User: The target is a type II toxin-antitoxin system HicA family toxin from a Gammaproteobacteria bacterium.

Target sequence: MSKKHQKVLSAIFSDHLSSNIHWKEIESLLIYLGAEFRESSGASLVAIINGIEFSMHRGHHNTTMSKKSLHQLRKYLESLNIRNQEIQK

Starting nanobody, numbered sequentially along the chain: QVQLQESGGGLVQAGGSLRLSCAASGTDDDLYNLGWYRQAPGKQREWVAGITVLGFTKYADFVKGRFTISRDNAKNTVFLQMNSLKPEDTAVYYCNRYDPNTYGGSEPWGKGTQVTVSS

Computed backbone of the complex, before any changes:
């Protein structure tokens, strides 16, 4: 896992969720993890990993993620058995 | 910049098996989403199978359970176990990056490994 993706993943799983994580960093992480993307109605975007879906509101490149959204993303990643170091060699 | 090297091809009779290997090496030790592609003479290259860094797999419809993609992250190696081979599986097989949205690889392509299935 690249250093940039590792930092984002660590921040998502940190005890003190930061509101300084930008949408573009989440998108980049999800692409690295092998996500497919589907647009849904409204401003929603659906990420699909191993057929498991996660709906999110589409953000700008510079939009920071809310703590609520980051907590939901953490739960999604946990449902895929993803932790901070699971994909390390 | 990852370097990908295919091996394990050969000549087999129909119904036989081969195991292809894709060794990743280079100046970084990152894992990549990787896939197998094939090109028969006079045909366009086509996607065969893909595996994500998390180990999730997808297969082209023509595989029909005959091939299995796997990876060993400690060795940074991806494999394609090919069983029940048919003459129409004859092609040069390539390893490359895999994008689950497009099923496309990216330049540059390696030399590939030849698989020839005789009847």
């Amino acid at each position: 896992m690249s250093k940039k993706h590792q930092k984002v993943l660590s921040a998502i799983f940190s005890d003190h969720l930061s509101s300084n994580i930008h949408w573009k960093e989440i998108e980049s992480l999800l692409i690295y993890l092998g996500a497919e993307f589907r647009e849904s109605s409204g401003a929603s975007l659906v990420a699909i990993i191993n057929g498991i879906e996660f709906s999110m509101h589409r953000g700008h490149h510079n939009t920071t993620m809310s703590k609520k959204s980051l907590h939901q993303l953490r739960k999604y990643l946990e449902s895929l058995n993803i932790r901070n170091q699971e994909i390390q060699k | 910049q990852v370097q990908l090297q295919e091996s394990g091809g050969g000549l087999v009779q129909a119904g036989g098996s081969l195991r292809l290997s894709c060794a990743a090496s280079g100046t970084d030790d990152d894992l990549y989403n990787l896939g197998w592609y094939r090109q028969a003479p006079g045909k366009q290259r086509e996607w065969v199978a893909g595996i994500t860094v998390l180990g999730f797999t997808k297969y082209a419809d023509f595989v029909k359970g005959r091939f299995t993609i796997s990876r060993d992250n400690a060795k940074n190696t991806v494999f394609l176990q090919m069983n029940s081979l048919k003459p129409e599986d004859t092609a040069v097989y390539y390893c490359n990056r895999y994008d689950p949205n497009t099923y496309g690889g990216s330049e540059p392509w390696g030399k590939g490994t030849q698989v020839t299935v005789s009847s």

All structures and binding effects here are computational predictions, not experimental measurements.

Leu54Asp/Phe56Asn in the nanobody: good idea or bad idea for binding?

Advisor: Bad idea; predicted binding drops sharply. In the starting CDR2, Leu54 rests against the target's Leu33, Ile82 and Ile87, and Phe56 against its Ile49 and Asn50. The variant has no reliable docked position, probably because small polar side chains cover this largely hydrophobic surface poorly.

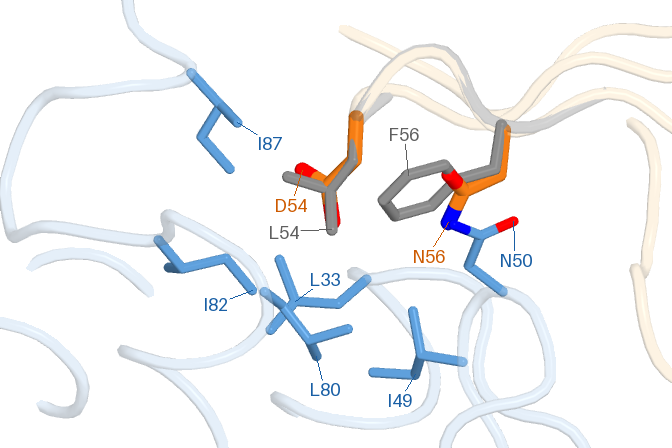
Leu54Asp/Phe56Asn overlaid on the earlier pose near target Leu33, Ile49, Asn50, Ile82 and Ile87, with old side chains gray, new ones orange and target residues blue. Each close-up shows one of several predicted models, with close polar atoms joined by dashes; a bond that most other predictions lack is treated as absent in the text.

User: Should I expect Pro100Glu/Asn101Lys to leave binding intact, or change it?

Advisor: Expect it to change, much for the worse. In CDR3, Pro100 lies against target Gly34 and Glu36, while Asn101 hydrogen-bonds to the backbone of target Ala35 and Phe37. No dependable complex emerges. Glutamate may be repelled by Glu36, and lysine may be too long for those backbone bonds.

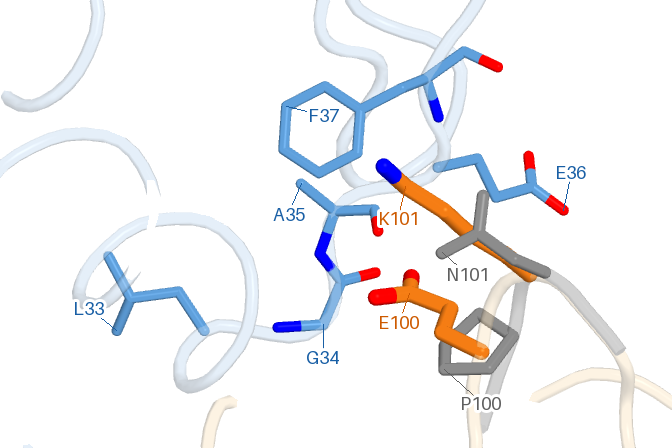
Pro100Glu/Asn101Lys overlaid on the earlier pose beside target Gly34, Ala35, Glu36 and Phe37.

User: Is Tyr32Ala/Leu34Met/Asn101Thr/Tyr103Arg a stronger binder than the start, or a weaker one?

Advisor: A stronger binder, by prediction, so it becomes the working design. Thr101 keeps the hydrogen bond to the target's Phe37 backbone but gives up the one to Ala35. Nanobody positions 32 and 34 make no lasting contact before or after, and Arg103 loses tyrosine's faint touch on target Glu36. Nanobody Asp30 and Leu31 also let go of target Ser2 and Tyr32, respectively. These contacts don't explain the gain, and no single mutation can be credited.

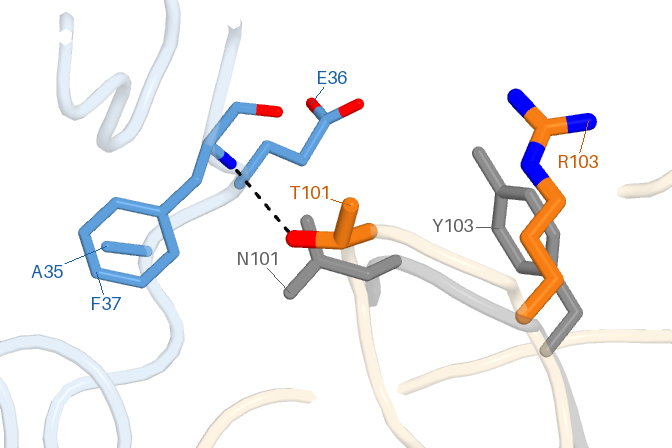
Asn101Thr and Tyr103Arg with target Ala35, Glu36 and Phe37.

User: Is Asn33Ile/Phe56Leu/Lys58Pro/Thr101Val a good idea or a bad one?

Advisor: A bad one; modelled affinity falls steeply. In the working design, Asn33 hydrogen-bonds to the backbone of target Ile31 and Tyr32, Lys58 forms a salt bridge with target Glu36, and Thr101 bonds to target Phe37. Their replacements lack those polar groups, and leucine offers target Ile49 less surface than Phe56 does. Any of these losses could explain why the variant finds no clear placement.

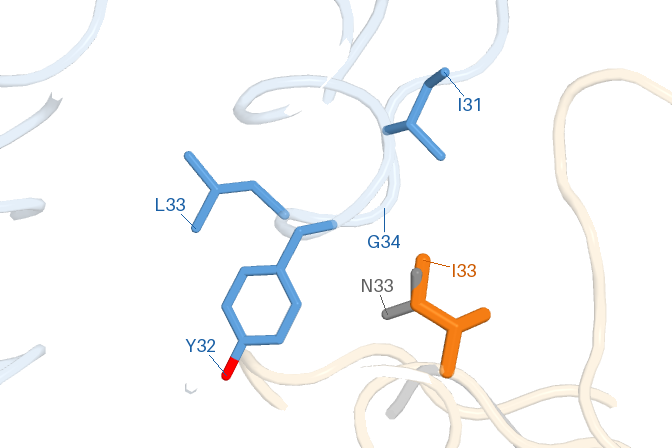
Asn33Ile overlaid on the earlier pose beside target Ile31, Tyr32, Leu33 and Gly34.

User: Does Met34Leu/Leu54Val/Thr101Asn/Glu107Asp leave binding intact, or change it?

Advisor: It changes it, and the prediction is far worse. Leu54 nestles against target Leu33 and Ile82, whereas the shorter valine only grazes that patch. Asn101 regains its bond to the target's Ala35 backbone, Arg103 pairs with target Glu36, and Asp30 bonds to target Ser2. Nanobody positions 34 and 107 still have no stable contact. The added polar contacts may not make up for thinner hydrophobic packing.

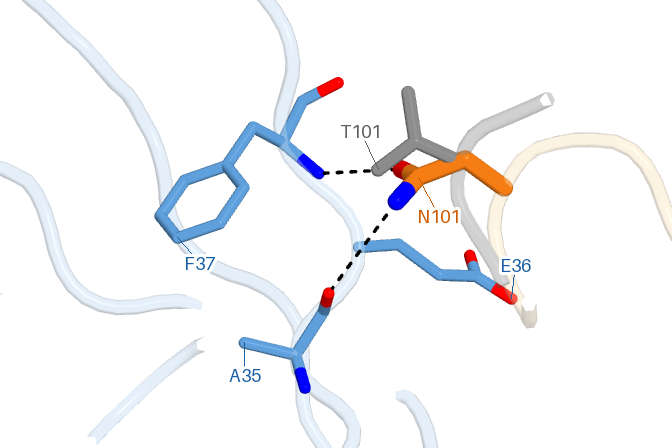
Thr101Asn with target Ala35, Glu36 and Phe37.

User: Which better describes Gly104Ser/Ser106Gly: stronger than the working design, or weaker?

Advisor: Stronger, as computed, and this is now the working design. Neither CDR3 position holds a contact with the target, before or after. Elsewhere, nanobody Ala32 now meets target Tyr32, and Pro100 extends its packing to target Ala35. Moving the flexible glycine may let the loop settle differently, though that is an inference.

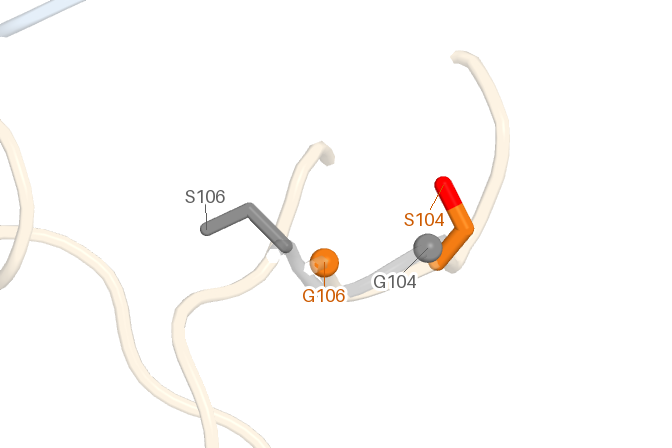
Gly104Ser/Ser106Gly, with no target residue close enough to be drawn.

User: What about Asp29Val/Val53Lys, good idea or bad?

Advisor: Bad; binding is predicted to weaken greatly. Asp29 in CDR1 hydrogen-bonds to target Ser2 and His5 and leans on target His5 and Tyr32. Val53 sits against target Tyr32 and Leu33. The variant does not dock convincingly, plausibly because valine cannot make aspartate's side-chain bonds and lysine brings a charge to a nonpolar spot.

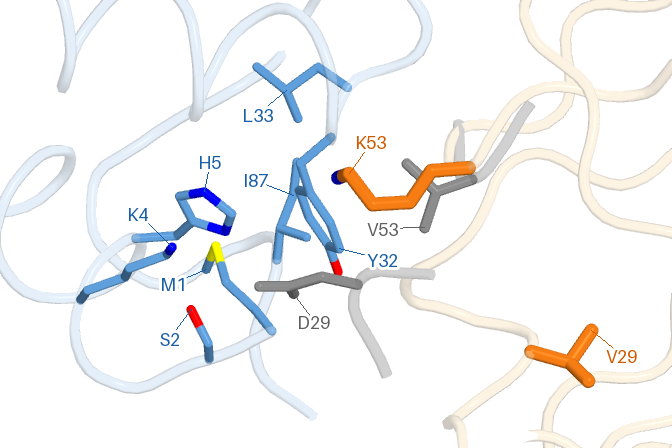
Asp29Val/Val53Lys overlaid on the earlier pose near target Ser2, His5, Tyr32 and Leu33.

User: Should I expect binding to hold or change with Met34Leu/Leu54Phe/Thr101Ser/Ser104Thr?

Advisor: Expect a large change for the worse, with no trustworthy pose. Nanobody Met34 and Ser104 have no regular target partner, but Leu54 touches target Ile82 and Thr101 bonds to target Phe37. Phenylalanine may be too bulky for leucine's place, and serine keeps threonine's hydroxyl but is less constrained. The trial cannot separate these effects.

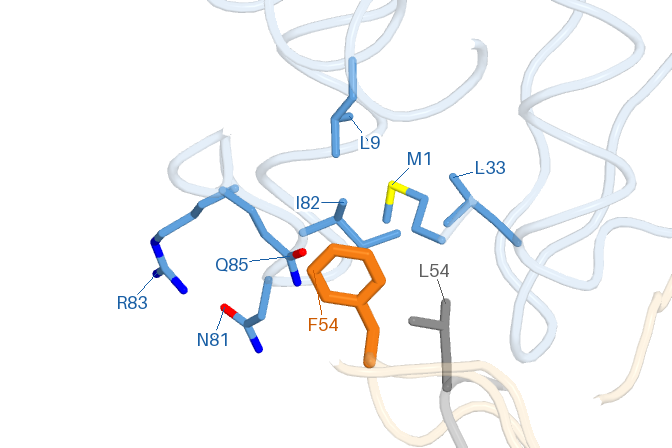
Leu54Phe among target residues including Leu9, Leu33 and Ile82.

User: Is Asp29Arg/Asn33Tyr/Val53Met/Thr101Arg a stronger binder or a weaker one?

Advisor: A much weaker one in the model. Each mutation enlarges a contact residue: Asp29 at target Ser2 and His5, Asn33 at the target's Ile31 and Tyr32 backbone, Val53 at target Tyr32 and Leu33, and Thr101 at target Phe37. The complex is no longer well defined. Short hydrogen-bonding side chains draw the proteins close, so longer ones probably lack room.

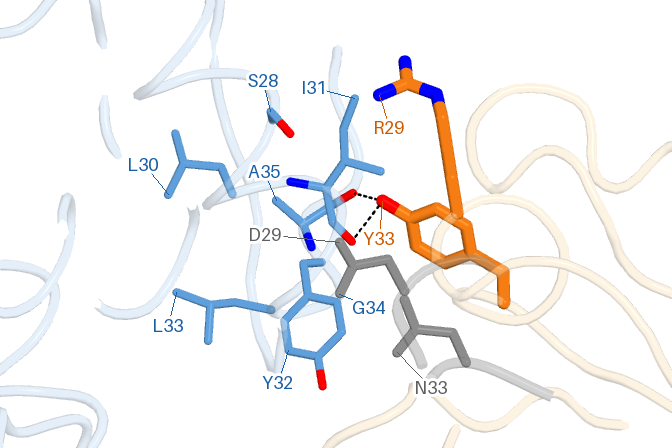
Asn33Tyr and Asp29Arg near target Ile31, Tyr32, Leu33 and Gly34.

User: Leu54Val/Thr101Asp: good or bad for binding?

Advisor: Bad; computed affinity drops a long way, and the nanobody's placement becomes uncertain. Valine has less reach toward target Ile82 than Leu54. Aspartate cannot donate a side-chain hydrogen bond as Thr101 can, which may cost the link to the target's Phe37 backbone, and it adds negative charge near target Glu36.

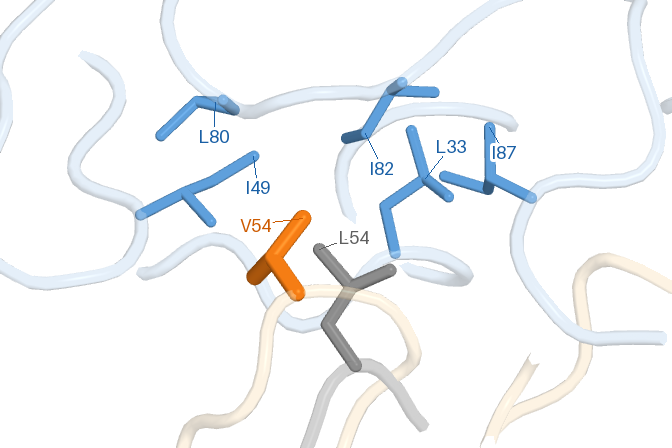
Leu54Val with target Leu33, Ile49, Leu80, Ile82 and Ile87.

User: Would Asp28Tyr/Ala32Val preserve binding, or alter it?

Advisor: Alter it, with a large predicted loss. Nanobody position 28 makes no persistent contact either way, but Val32 loses alanine's contact with target Tyr32. Asp30 gains bonds to target Ser2 and Tyr32, while Asn33 loses its bond to the target's Tyr32 backbone and Pro100 leaves target Ala35. This suggests that CDR1 shifts into a poorer fit, though either mutation could be responsible.

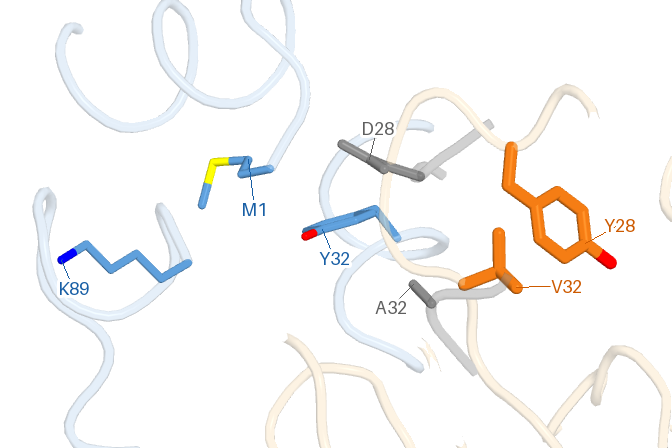
Asp28Tyr/Ala32Val with target Met1, Tyr32 and Lys89.

User: Stronger or weaker with Asp28Asn/Asp29Phe?

Advisor: Far weaker, the prediction says, and without a settled pose. Asp28 has no steady target partner, so the likelier cause is losing the hydrogen bonds from Asp29 to target Ser2 and His5. Phenylalanine could in principle stack on target His5 or Tyr32, but its ring cannot replace those bonds.

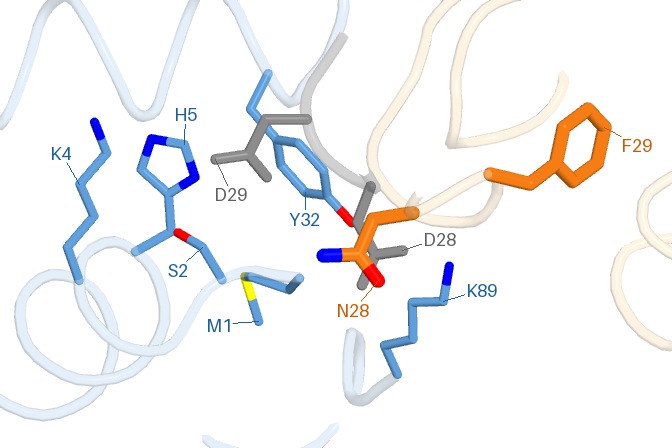
Asp28Asn/Asp29Phe overlaid on the earlier pose near target Ser2, Lys4, His5 and Tyr32.

User: Is Asn33Glu/Val53Met a good idea?

Advisor: No; modelled binding falls heavily, and no credible docking remains. The Asn33 amide can donate hydrogen bonds to the backbone carbonyls of target Ile31 and Tyr32, at the end of a helix. Glutamate cannot, and would probably be repelled there. Methionine stays hydrophobic but may overfill Val53's spot against target Tyr32 and Leu33.

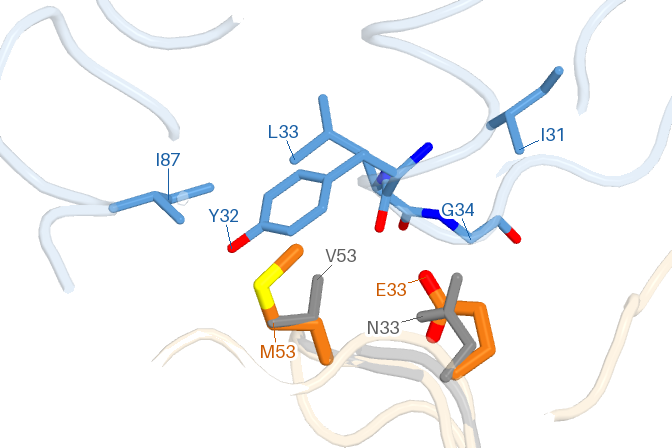
Asn33Glu/Val53Met overlaid on the earlier pose beside target Ile31, Tyr32, Leu33 and Gly34.

User: Should I expect Asn33His/Thr101Asn to leave binding as it is, or change it?

Advisor: Expect it to change for the worse. His33 keeps asparagine's bonds to the target's Ile31 and Tyr32 backbone, adds one to Gly34, and presses against Leu33 and Gly34. Asn101 bonds to target Ala35 as well as Phe37, and Asp28 reaches target Met1. However, Pro100 loses its packing against target Ala35 and Glu36. Histidine's ability to donate may preserve the pose, while the looser proline may account for the decline.

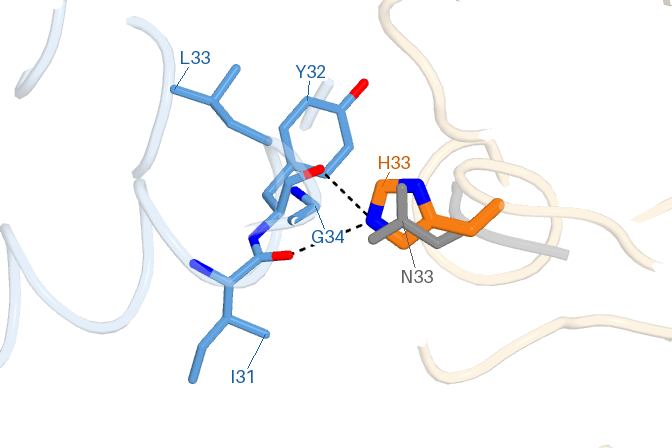
Asn33His with target Ile31, Tyr32, Leu33 and Gly34.

User: Does Phe56Tyr/Pro100Arg make a stronger binder or a weaker one?

Advisor: A considerably weaker one by prediction, with its position on the target unresolved. Tyrosine adds a hydroxyl where Phe56 meets target Ile49 and Asn50. Pro100 lies along target Gly34, Ala35 and Glu36. Although arginine could pair with Glu36, it gives up the compact, rigid ring, which may matter more.

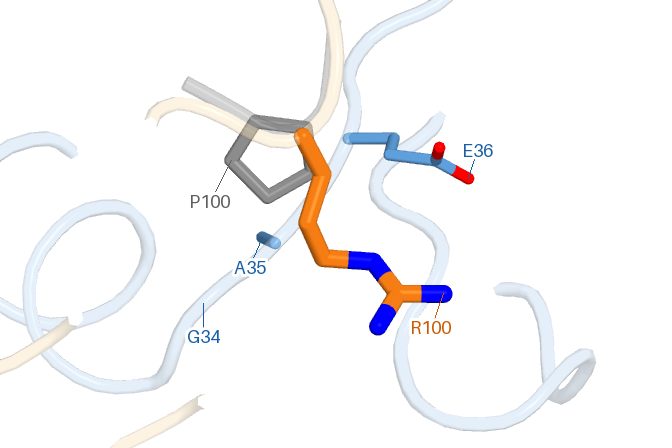
Pro100Arg with target Gly34, Ala35 and Glu36.

User: Leu54Val/Thr101Asn, good idea or bad idea?

Advisor: Bad idea; predicted affinity is much lower. Where Leu54 packs against target Ile82, valine only brushes it and target Leu33. Asn101 again bonds to target Ala35 and Phe37 and touches Glu36, while Pro100 loses Ala35. This pair also appears in the fifth trial, with a similar result. It seems that an extra hydrogen bond does not repay looser packing, although neither mutation is tested alone.

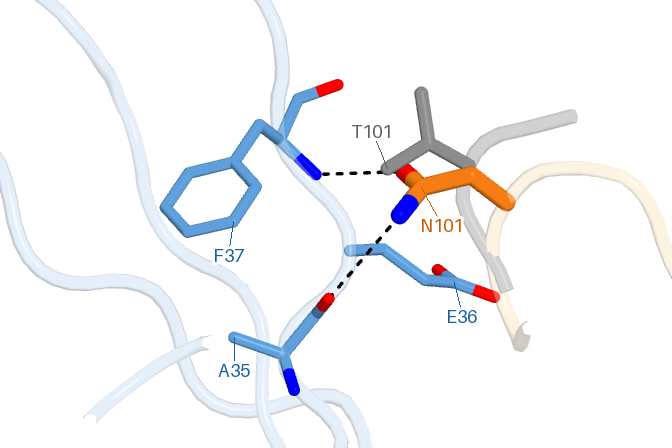
Thr101Asn beside target Ala35, Glu36 and Phe37.

User: Does Asp28Tyr/Pro100Tyr keep binding intact, or change it?

Advisor: It changes it, much for the worse in the model, and leaves no convincing complex. Asp28 has no lasting target contact to lose, whereas tyrosine at position 100 probably cannot sit as closely as proline against target Gly34, Ala35 and Glu36. Asp28Tyr also features in an earlier loss, so it may share the blame.

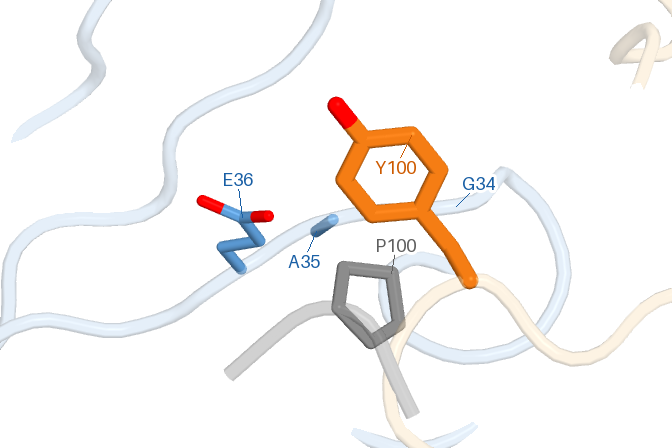
Pro100Tyr with target Gly34, Ala35 and Glu36.

User: Which design comes out best, and what does this target want?

Advisor: The best is the working design from the sixth trial, carrying Tyr32Ala/Leu34Met/Asn101Thr/Tyr103Arg/Gly104Ser/Ser106Gly. It is predicted to bind far better than the start, with moderate confidence in its interface.

Final sequence: QVQLQESGGGLVQAGGSLRLSCAASGTDDDLANMGWYRQAPGKQREWVAGITVLGFTKYADFVKGRFTISRDNAKNTVFLQMNSLKPEDTAVYYCNRYDPTTRSGGEPWGKGTQVTVSS

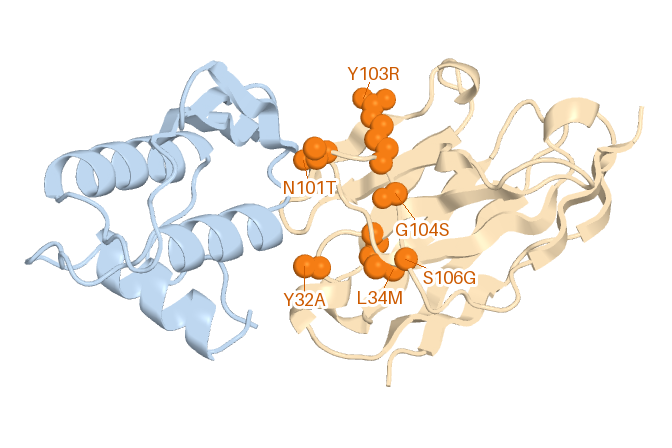
The final complex, with the target pale blue, the nanobody pale orange and side chains that differ from the start as orange spheres.

The predictions favor short hydrogen-bonding side chains on the nanobody: Asp29 for target Ser2 and His5, Asn33 for the target's Ile31 and Tyr32 backbone, and Thr101 for its Phe37 backbone. Lys58 supplies a positive partner for target Glu36.

They also favor closely fitted nonpolar residues: Ala32 and Val53 against target Tyr32, Leu54 against target Ile82, and Phe56 against target Ile49. Compact Thr52 and Pro100 cover target Gly34, with the proline continuing along Ala35 and Glu36.

Because every trial combines mutations, these preferences are inferences. They argue against charges on the hydrophobic patch, shrinking or enlarging Leu54, bulky or acidic residues at nanobody positions 33, 100 and 101, and trading snug packing for extra hydrogen bonds.